# Fitting a helical minibinder to a methionine-rich surface

A surface that mixes flexible, oily side chains with charged ones poses a chemical problem: a binder has to cover the first without stranding the second away from water. This site, on the probable nicotinate-nucleotide adenylyltransferase of Staphylococcus agnetis, presented several methionines along with glutamate and arginine. A 65-residue minibinder met it with two helices and their connecting loop.

Target sequence: MEKIVIYGGQFNPIHSAHEMVATMVNEAIAPDIFYFLPSYKSPLKVHTDIIDVKHRIEMIQCVIKNLGFGTIRYDELERKGDSYTYDTLKIVQEAHPSAKLYFVIGTDQYEQLAQWYKIDMLRSFVTFIVVNRQPKAVINDESIIQVNMPEMAISSTEIRERRKRGQTIHMWVPLNVEHYIMKEDLYG

Starting binder: SEALRRQERHVRAAGRFLEKQVEIFESSGFGEESRREAGEILQQIRDVYLRMRAEYERDAAEEAQ

The two are predicted to dock like this:
Amino acid sequence: MEKIVIYGGQFNPIHSAHEMVATMVNEAIAPDIFYFLPSYKSPLKVHTDIIDVKHRIEMIQCVIKNLGFGTIRYDELERKGDSYTYDTLKIVQEAHPSAKLYFVIGTDQYEQLAQWYKIDMLRSFVTFIVVNRQPKAVINDESIIQVNMPEMAISSTEIRERRKRGQTIHMWVPLNVEHYIMKEDLYG
Amino acid sequence: SEALRRQERHVRAAGRFLEKQVEIFESSGFGEESRREAGEILQQIRDVYLRMRAEYERDAAEEAQ
Repeated sequence: MEKIVIYGGQFNPIHSAHEMVATMVNEAIAPDIFYFLPSYKSPLKVHTDIIDVKHRIEMIQCVIKNLGFGTIRYDELERKGDSYTYDTLKIVQEAHPSAKLYFVIGTDQYEQLAQWYKIDMLRSFVTFIVVNRQPKAVINDESIIQVNMPEMAISSTEIRERRKRGQTIHMWVPLNVEHYIMKEDLYG
Repeated sequence: SEALRRQERHVRAAGRFLEKQVEIFESSGFGEESRREAGEILQQIRDVYLRMRAEYERDAAEEAQ
């Protein structure tokens, strides 16, 4: 049975915690395909910190080079509006009808799953991988797969703020992502 | 068990990730403030690995009983 992992996010920028999550999920699942699924923009944000989509794509490719696996899906970038996870994952399911689909989420998203658009239908064809911030994760839950990864204080928001303040982002992002950010003078 | 074998693979992957981050940190030139801040990130990565390893060792010991 083909196994496909989908990892969604803004990736503005992709950072060291994202790379670590991808590493651990790939090792745990051993998927045939690992998709990065960048979203177009946050529908709740009005500020001007969103860089050109081409730069977010390039930085994800830097991480893919480090990992040695992964492919980018453009479904949500091409949609250029509000994206519901159900709609995107239904497209993936229809393209791979015999595959087992896994979607990566954090603990806070897991606690809010009941609020997701068409969550009952989504659960019928997707297994969620929950990156749990608690050491004692429930691993044998049939509805989910848990990856125990204690919380890291790394966020794209903090990285963007550090760039504005002229502070280092070394170790916050992978080395080749840092080089790209500095070369293109992003977020500063 | 399969859960325990999966957990072992997680710990190994986290360890390899940590080793790469240590190399990056040690090969880098820093001002003093930048070195302190980058070191805090490295410490967080190390703490993640150590906690995962400790949990695995505990679970492995319990299964062996």

Every structure and effect described here came from a computed assessment of the interface, not from measurement. Each design made two swaps in the parent, meaning the best binder so far.

## Phe17Asn + Phe30His

In the starting binder, Phe17 on the first helix lay against target Glu19 and Met20, and Phe30 in the loop rested on target His170. The change was predicted to hurt binding badly. No reliable placement emerged for the binder. Losing two nonpolar rings may have left too little surface to bury, though neither swap was tested alone.

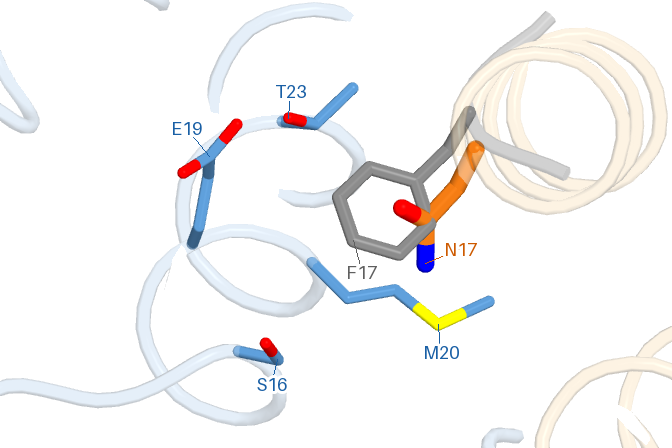
Phe17Asn laid onto the parent's pose, with the old side chain gray, the new one orange, and target Ser16, Glu19, Met20 and Thr23 blue. Dashes in these pictures mark polar contacts in a single prediction; the text counts only contacts that most of the models share.

## Lys20His + Glu55Arg

Binder Lys20 had no steady partner, while Glu55 on the second helix touched target Pro135 and hydrogen-bonded to target Asn148. Checked in silico, the pair looked like a severe downgrade. The binding mode became uncertain, leaving no contacts to explain why.

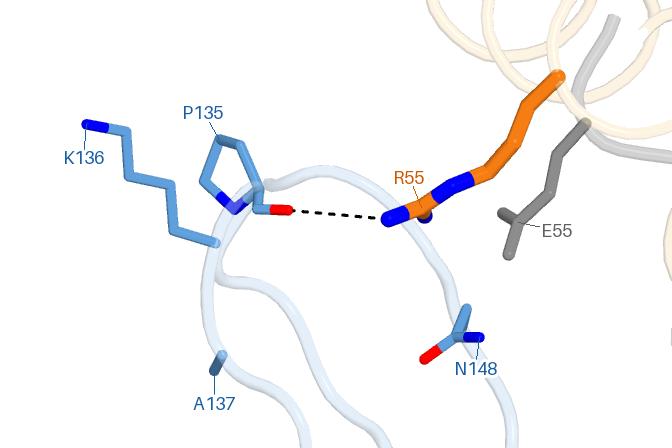
Glu55Arg beside target Pro135, Lys136, Ala137 and Asn148.

## Arg6Leu + Glu37Arg

Binder Arg6 grazed target Ala28. Glu37, on the second helix, formed a salt bridge with target Arg162 and leaned on target Thr168 and Trp172. This variant gave a large loss in predicted affinity and could not be placed with confidence. Repulsion between the new arginine and target Arg162 was one plausible cause.

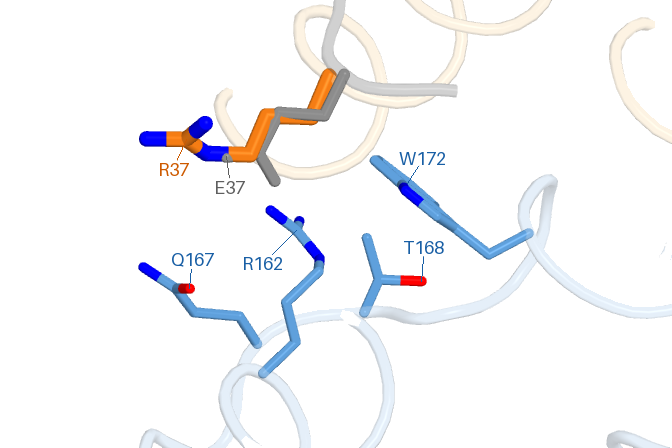
Glu37Arg with target Arg162, Gln167, Thr168 and Trp172.

## Ala13Gly + Phe30Tyr

Ala13 on the first helix touched target Glu27, and loop Phe30 met target His170. The change helped predicted binding, and both swaps were carried forward.

Tyr30 kept the ring contact and added a hydrogen bond to target His170, while Gly13 only brushed target Thr23, Met24 and Glu27. Binder Phe17 gained target Ser16, and binder Gln44 lost its packing against target Ala153. The added hydroxyl may have helped, or glycine may have let the helix settle closer.

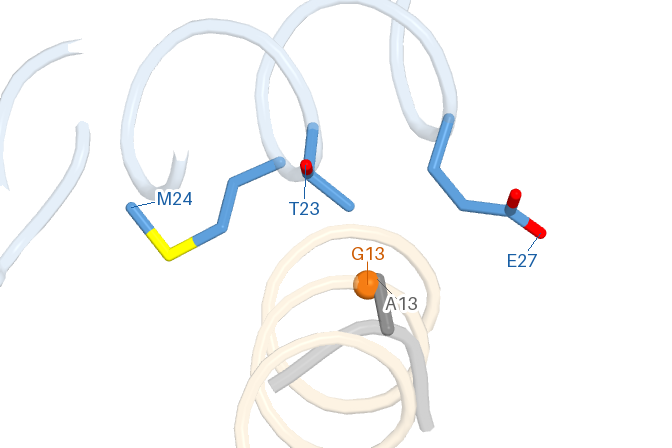
Ala13Gly facing target Thr23, Met24 and Glu27.

## Ala14Leu + Arg51Tyr

In the new parent, Ala14 sat against target Met24, and Arg51 against target Pro150. In silico, this looked like a downgrade. Both larger residues kept those partners, with Leu14 adding target Met20 and Tyr51 adding target Pro135, but binder Phe17 lost target Ser16. The bulk perhaps shifted the helices, a reminder that more contact need not mean a better fit.

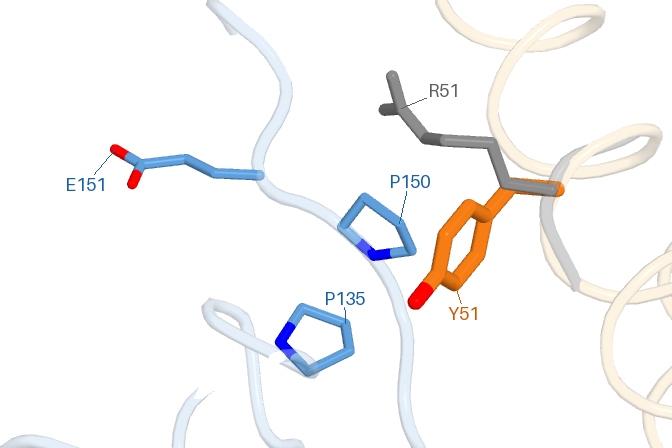
Arg51Tyr near target Pro135, Pro150 and Glu151.

## Gly13Val + Gln21Met

Binder Gly13 skimmed target Thr23, Met24 and Glu27, and binder Gln21 touched target Met171. Predicted affinity fell steeply, and no dependable complex formed in the model. Valine branches right beside the backbone, so it may have held the first helix off the target, although the methionine could also have contributed.

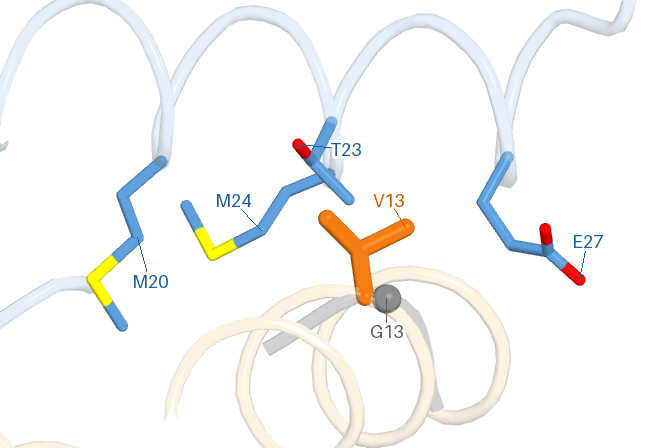
Gly13Val laid onto the parent's pose, with target Met20, Thr23, Met24 and Glu27.

## Glu37Asp + Gln44Arg

On the second helix, Glu37 paired with target Arg162, and Gln44 hydrogen-bonded to the backbone of target Ala153. These swaps hurt modelled binding greatly, and the binder's position was left unresolved. Aspartate kept the charge with less reach, while arginine brought length and charge to a neutral backbone contact. Either could have fitted poorly.

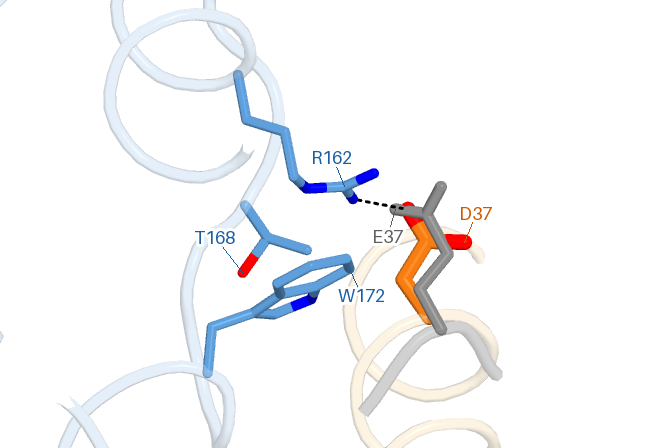
Glu37Asp beside target Arg162, Thr168 and Trp172.

## Lys20His + Met52Trp

Binder Lys20 just reached target Asn66, while Met52 on the second helix nestled against target Met24 and Met149. The computed check pointed to a major downgrade, with no trustworthy pose. A rigid indole may not have fitted where methionine could bend. However, Lys20His had now appeared in two heavy losses and remained a suspect too.

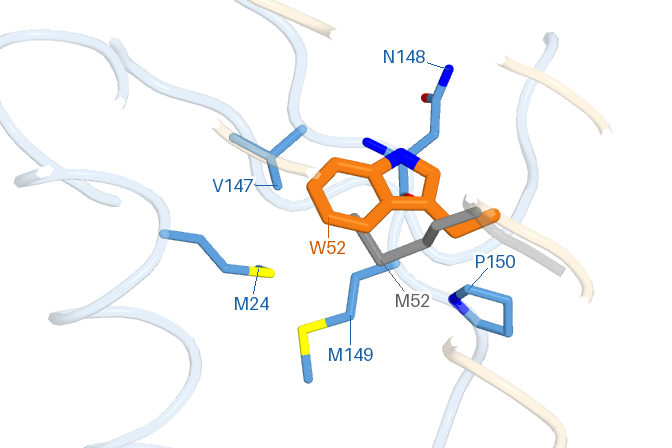
Met52Trp laid onto the parent's pose, among target Met24, Val147, Asn148, Met149 and Pro150.

## Met52Arg + Glu55Ser

Binder Met52 lay against target Met24 and Met149, and binder Glu55 hydrogen-bonded to target Asn148. The variant showed a large predicted affinity loss and no settled binding mode. Placing a charge against two methionines was a likely cost, since they cannot replace the water that arginine gives up.

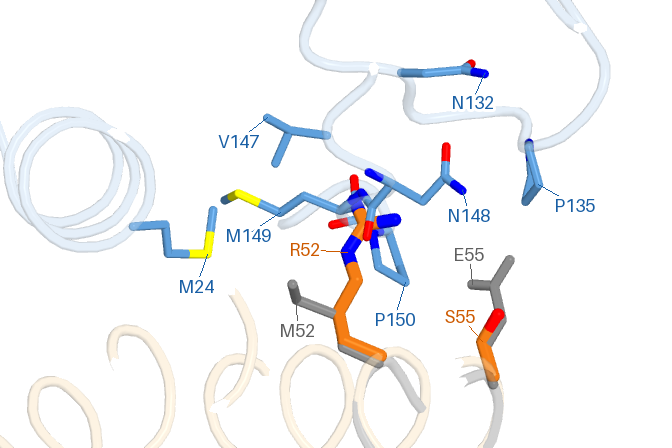
Met52Arg + Glu55Ser laid onto the parent's pose, near target Met24, Pro135, Asn148 and Met149.

## Arg6Trp + Val48Phe

Binder Arg6 now touched target Ile145, and Val48 on the second helix sat among target Met20, Pro150 and Met152. The change was expected to hurt binding.

Trp6 covered target Ala28 and Ile145. Phe48 spread onto target Met24, Asn148 and Met149 but left Met152. Farther along the interface, binder Ser34 and Glu37 both lost target Thr168, suggesting that the added bulk had tilted the second helix.

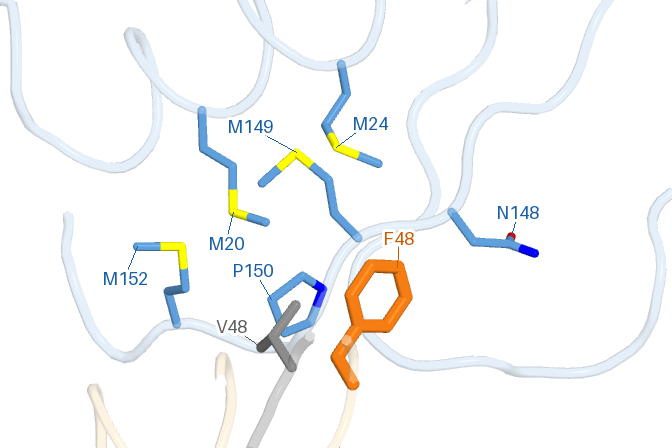
Val48Phe among target Met20, Met24, Asn148, Met149, Pro150 and Met152.

## Phe25Trp + Val48Asp

Binder Phe25 rested on target Met171, and binder Val48 on target Met20, Pro150 and Met152. Checked computationally, the design looked far worse than the parent and lacked a credible placement. Burying a carboxylate in that oily patch was probably costly, and the larger ring may have added crowding.

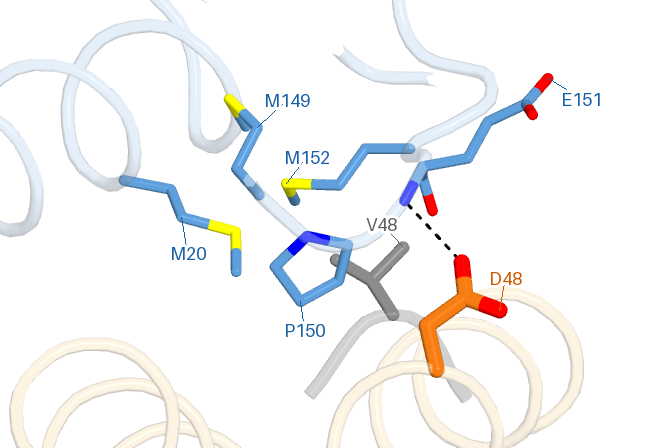
Val48Asp with target Met20, Met149, Pro150, Glu151 and Met152.

## Phe17His + Ile45Met

Binder Phe17 spanned target Ser16, Glu19 and Met20, while binder Ile45 touched target Met152. The result was a large drop in computed affinity. Yet His17 hydrogen-bonded to target Glu19 and touched target Met20 and Thr23, and Met45 retained target Met152. The contacts did not explain the drop, though a more polar ring may have covered the methionine less favorably.

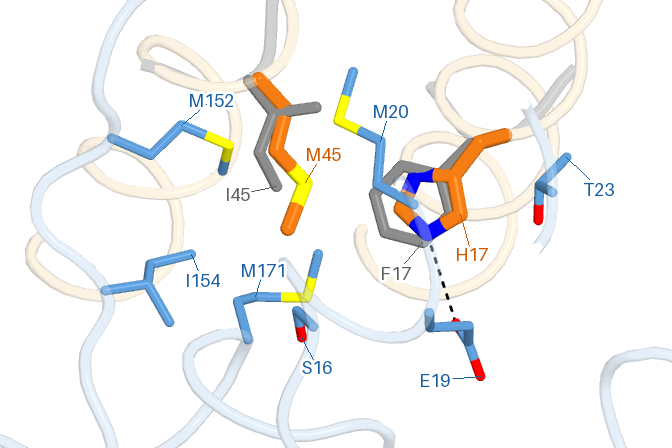
Phe17His + Ile45Met near target Ser16, Glu19, Met20, Thr23 and Met152.

## His10Phe + Val48Thr

His10 on the first helix touched target Ala28 and Val147, and binder Val48 met target Met20, Pro150 and Met152. The change helped modelled binding, and this design became the parent.

Phe10 kept both partners and extended to target Met24, Val25 and Ile145, a nonpolar patch suited to a phenyl ring. Thr48, similar in shape to valine, touched target Met149 and Met152 and hydrogen-bonded to the backbone of target Pro150. Either swap, or both, could have supplied the gain.

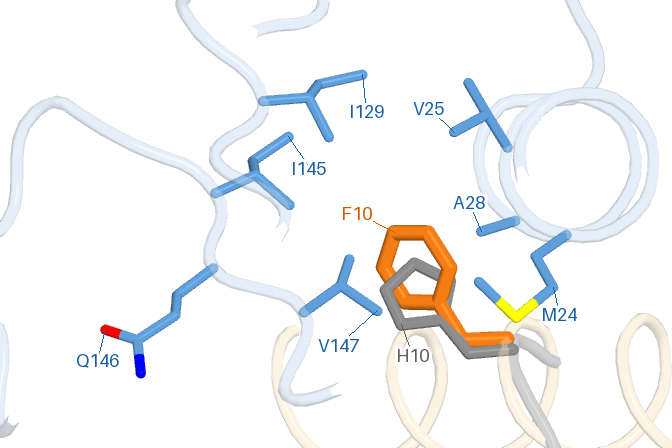
His10Phe among target Met24, Val25, Ala28, Ile129, Ile145 and Val147.

## Arg9Lys + Gly13Phe

Binder Arg9 lay along target Glu27 and Ala28, hydrogen-bonding to the latter's backbone, and binder Gly13 lightly met target Thr23, Met24 and Glu27. In silico, the pair looked like a steep downgrade, with no clear docking arrangement. As with valine, position 13 may have lacked room, though the lysine's share was unknown.

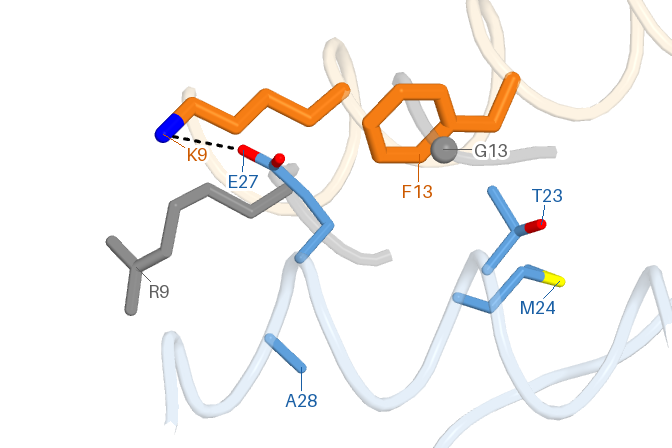
Arg9Lys + Gly13Phe facing target Thr23, Met24, Glu27 and Ala28.

## Ser34Phe + Thr48Phe

Binder Ser34 touched target Thr168, and binder Thr48 held the backbone of target Pro150. This variant suffered a heavy loss of predicted affinity.

Phe34 gained no new partner. Phe48 reached target Met20, Met24 and Asn148 but gave up the hydrogen bond and target Met152. Binder Met52 lost target Met149, and binder Glu55 lost its bond to target Asn148. A ring at position 48 again seemed to displace other parts of the helix.

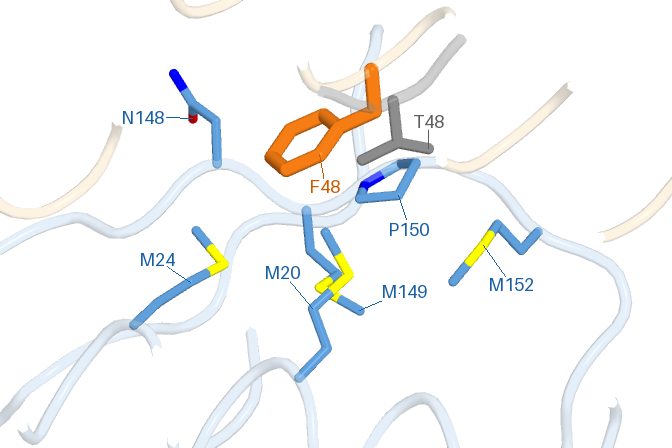
Thr48Phe among target Met20, Met24, Asn148, Met149, Pro150 and Met152.

## Phe10Gln + Gln21Glu

Binder Phe10 covered the patch around target Val25 and Val147, and binder Gln21 leaned on target Met171. The change was roughly neutral for predicted binding, so the parent stayed.

Gln10 traded the packing for a hydrogen bond to the backbone of target Gln146. Glu21 kept its methionine contact but sat near the like charge of target Glu19, and binder Thr48 lost its hydrogen bond. New contacts, including binder Arg9 with the backbone of target Glu27, may have compensated.

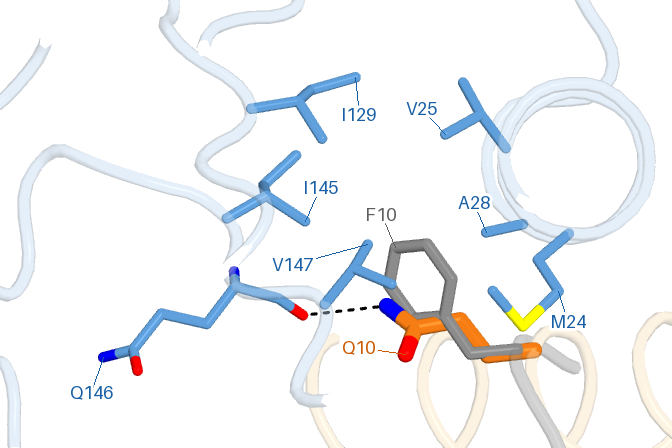
Phe10Gln near target Met24, Val25, Ala28, Ile145, Gln146 and Val147.

## Thr48Ile + Glu55Asp

Binder Thr48 hydrogen-bonded to the backbone of target Pro150, and binder Glu55 to target Asn148. Checked in silico, the design looked like a wash and was not kept. Ile48 nestled among target Met20, Met149, Pro150 and Met152, while Asp55 found no lasting partner. Compact nonpolar packing apparently could stand in for the lost bonds.

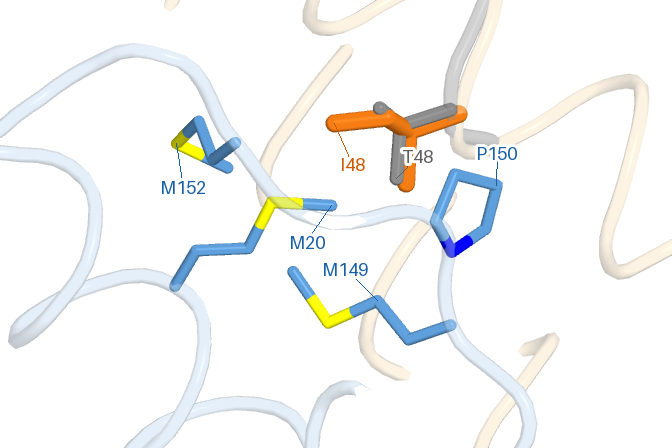
Thr48Ile with target Met20, Met149, Pro150 and Met152.

## Glu37Ala + Arg51His

Binder Glu37 bridged to target Arg162 and touched target Thr168 and Trp172, while binder Arg51 lay on target Pro150. Predicted affinity came out near parity, and the parent was retained. Ala37 kept only target Trp172, and His51 stayed on the proline. The salt bridge thus seemed dispensable, so the earlier losses involving position 37 more likely reflected unsuitable replacements or their companion swaps.

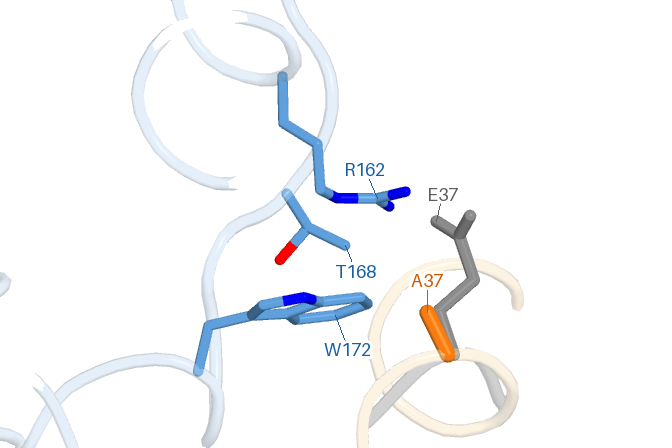
Glu37Ala beside target Arg162, Thr168 and Trp172.

## Ala13Gly + Phe30Tyr + His10Phe + Val48Thr

The best design carried these four swaps. It had a confidently modelled interface and was predicted to bind far better than the start.

Final binder: SEALRRQERFVRGAGRFLEKQVEIFESSGYGEESRREAGEILQQIRDTYLRMRAEYERDAAEEAQ

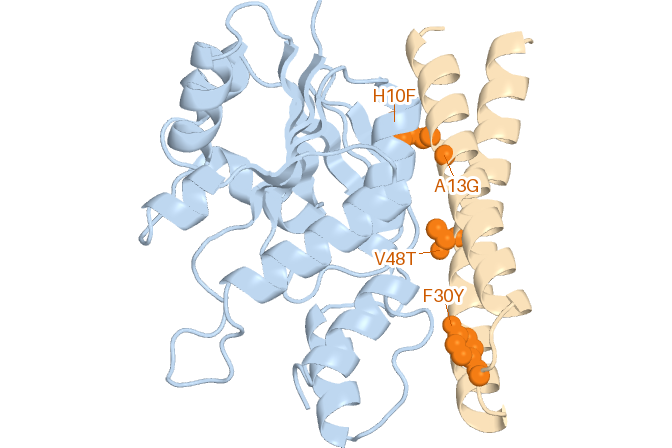
The final complex, with the target pale blue, the binder pale orange, and side chains that differ from the start as orange spheres.

## What the predictions favored

The predictions favored nonpolar cover for the target's methionines. Binder Phe17 lay over target Met20, binder Met52 over target Met24 and Met149, and binder Ile45 over target Met152, while binder Phe25, Ala38, Ile41 and Leu42 gathered around target Met171. The last three were never swapped, so their role rested on modelled contacts alone.

The favored designs had a tiny residue at binder position 13, a tyrosine at 30 against target His170, and a compact, branched residue such as threonine or isoleucine at 48. Phenylalanine suited position 10, although glutamine was tolerated in one pairing. Binder Arg9 and Gln44 made backbone hydrogen bonds in the best design, and binder Arg12, Arg16 and Lys20 paired with target glutamates. The polar contacts of binder Glu37 and Glu55 appeared replaceable.

Because swaps came in pairs, the warnings were inferences. The predictions disfavored designs with bulk at binder position 13, polar residues at 17, arginine at 37 or 44, a ring or a negative charge at 48, and tryptophan or arginine at 52.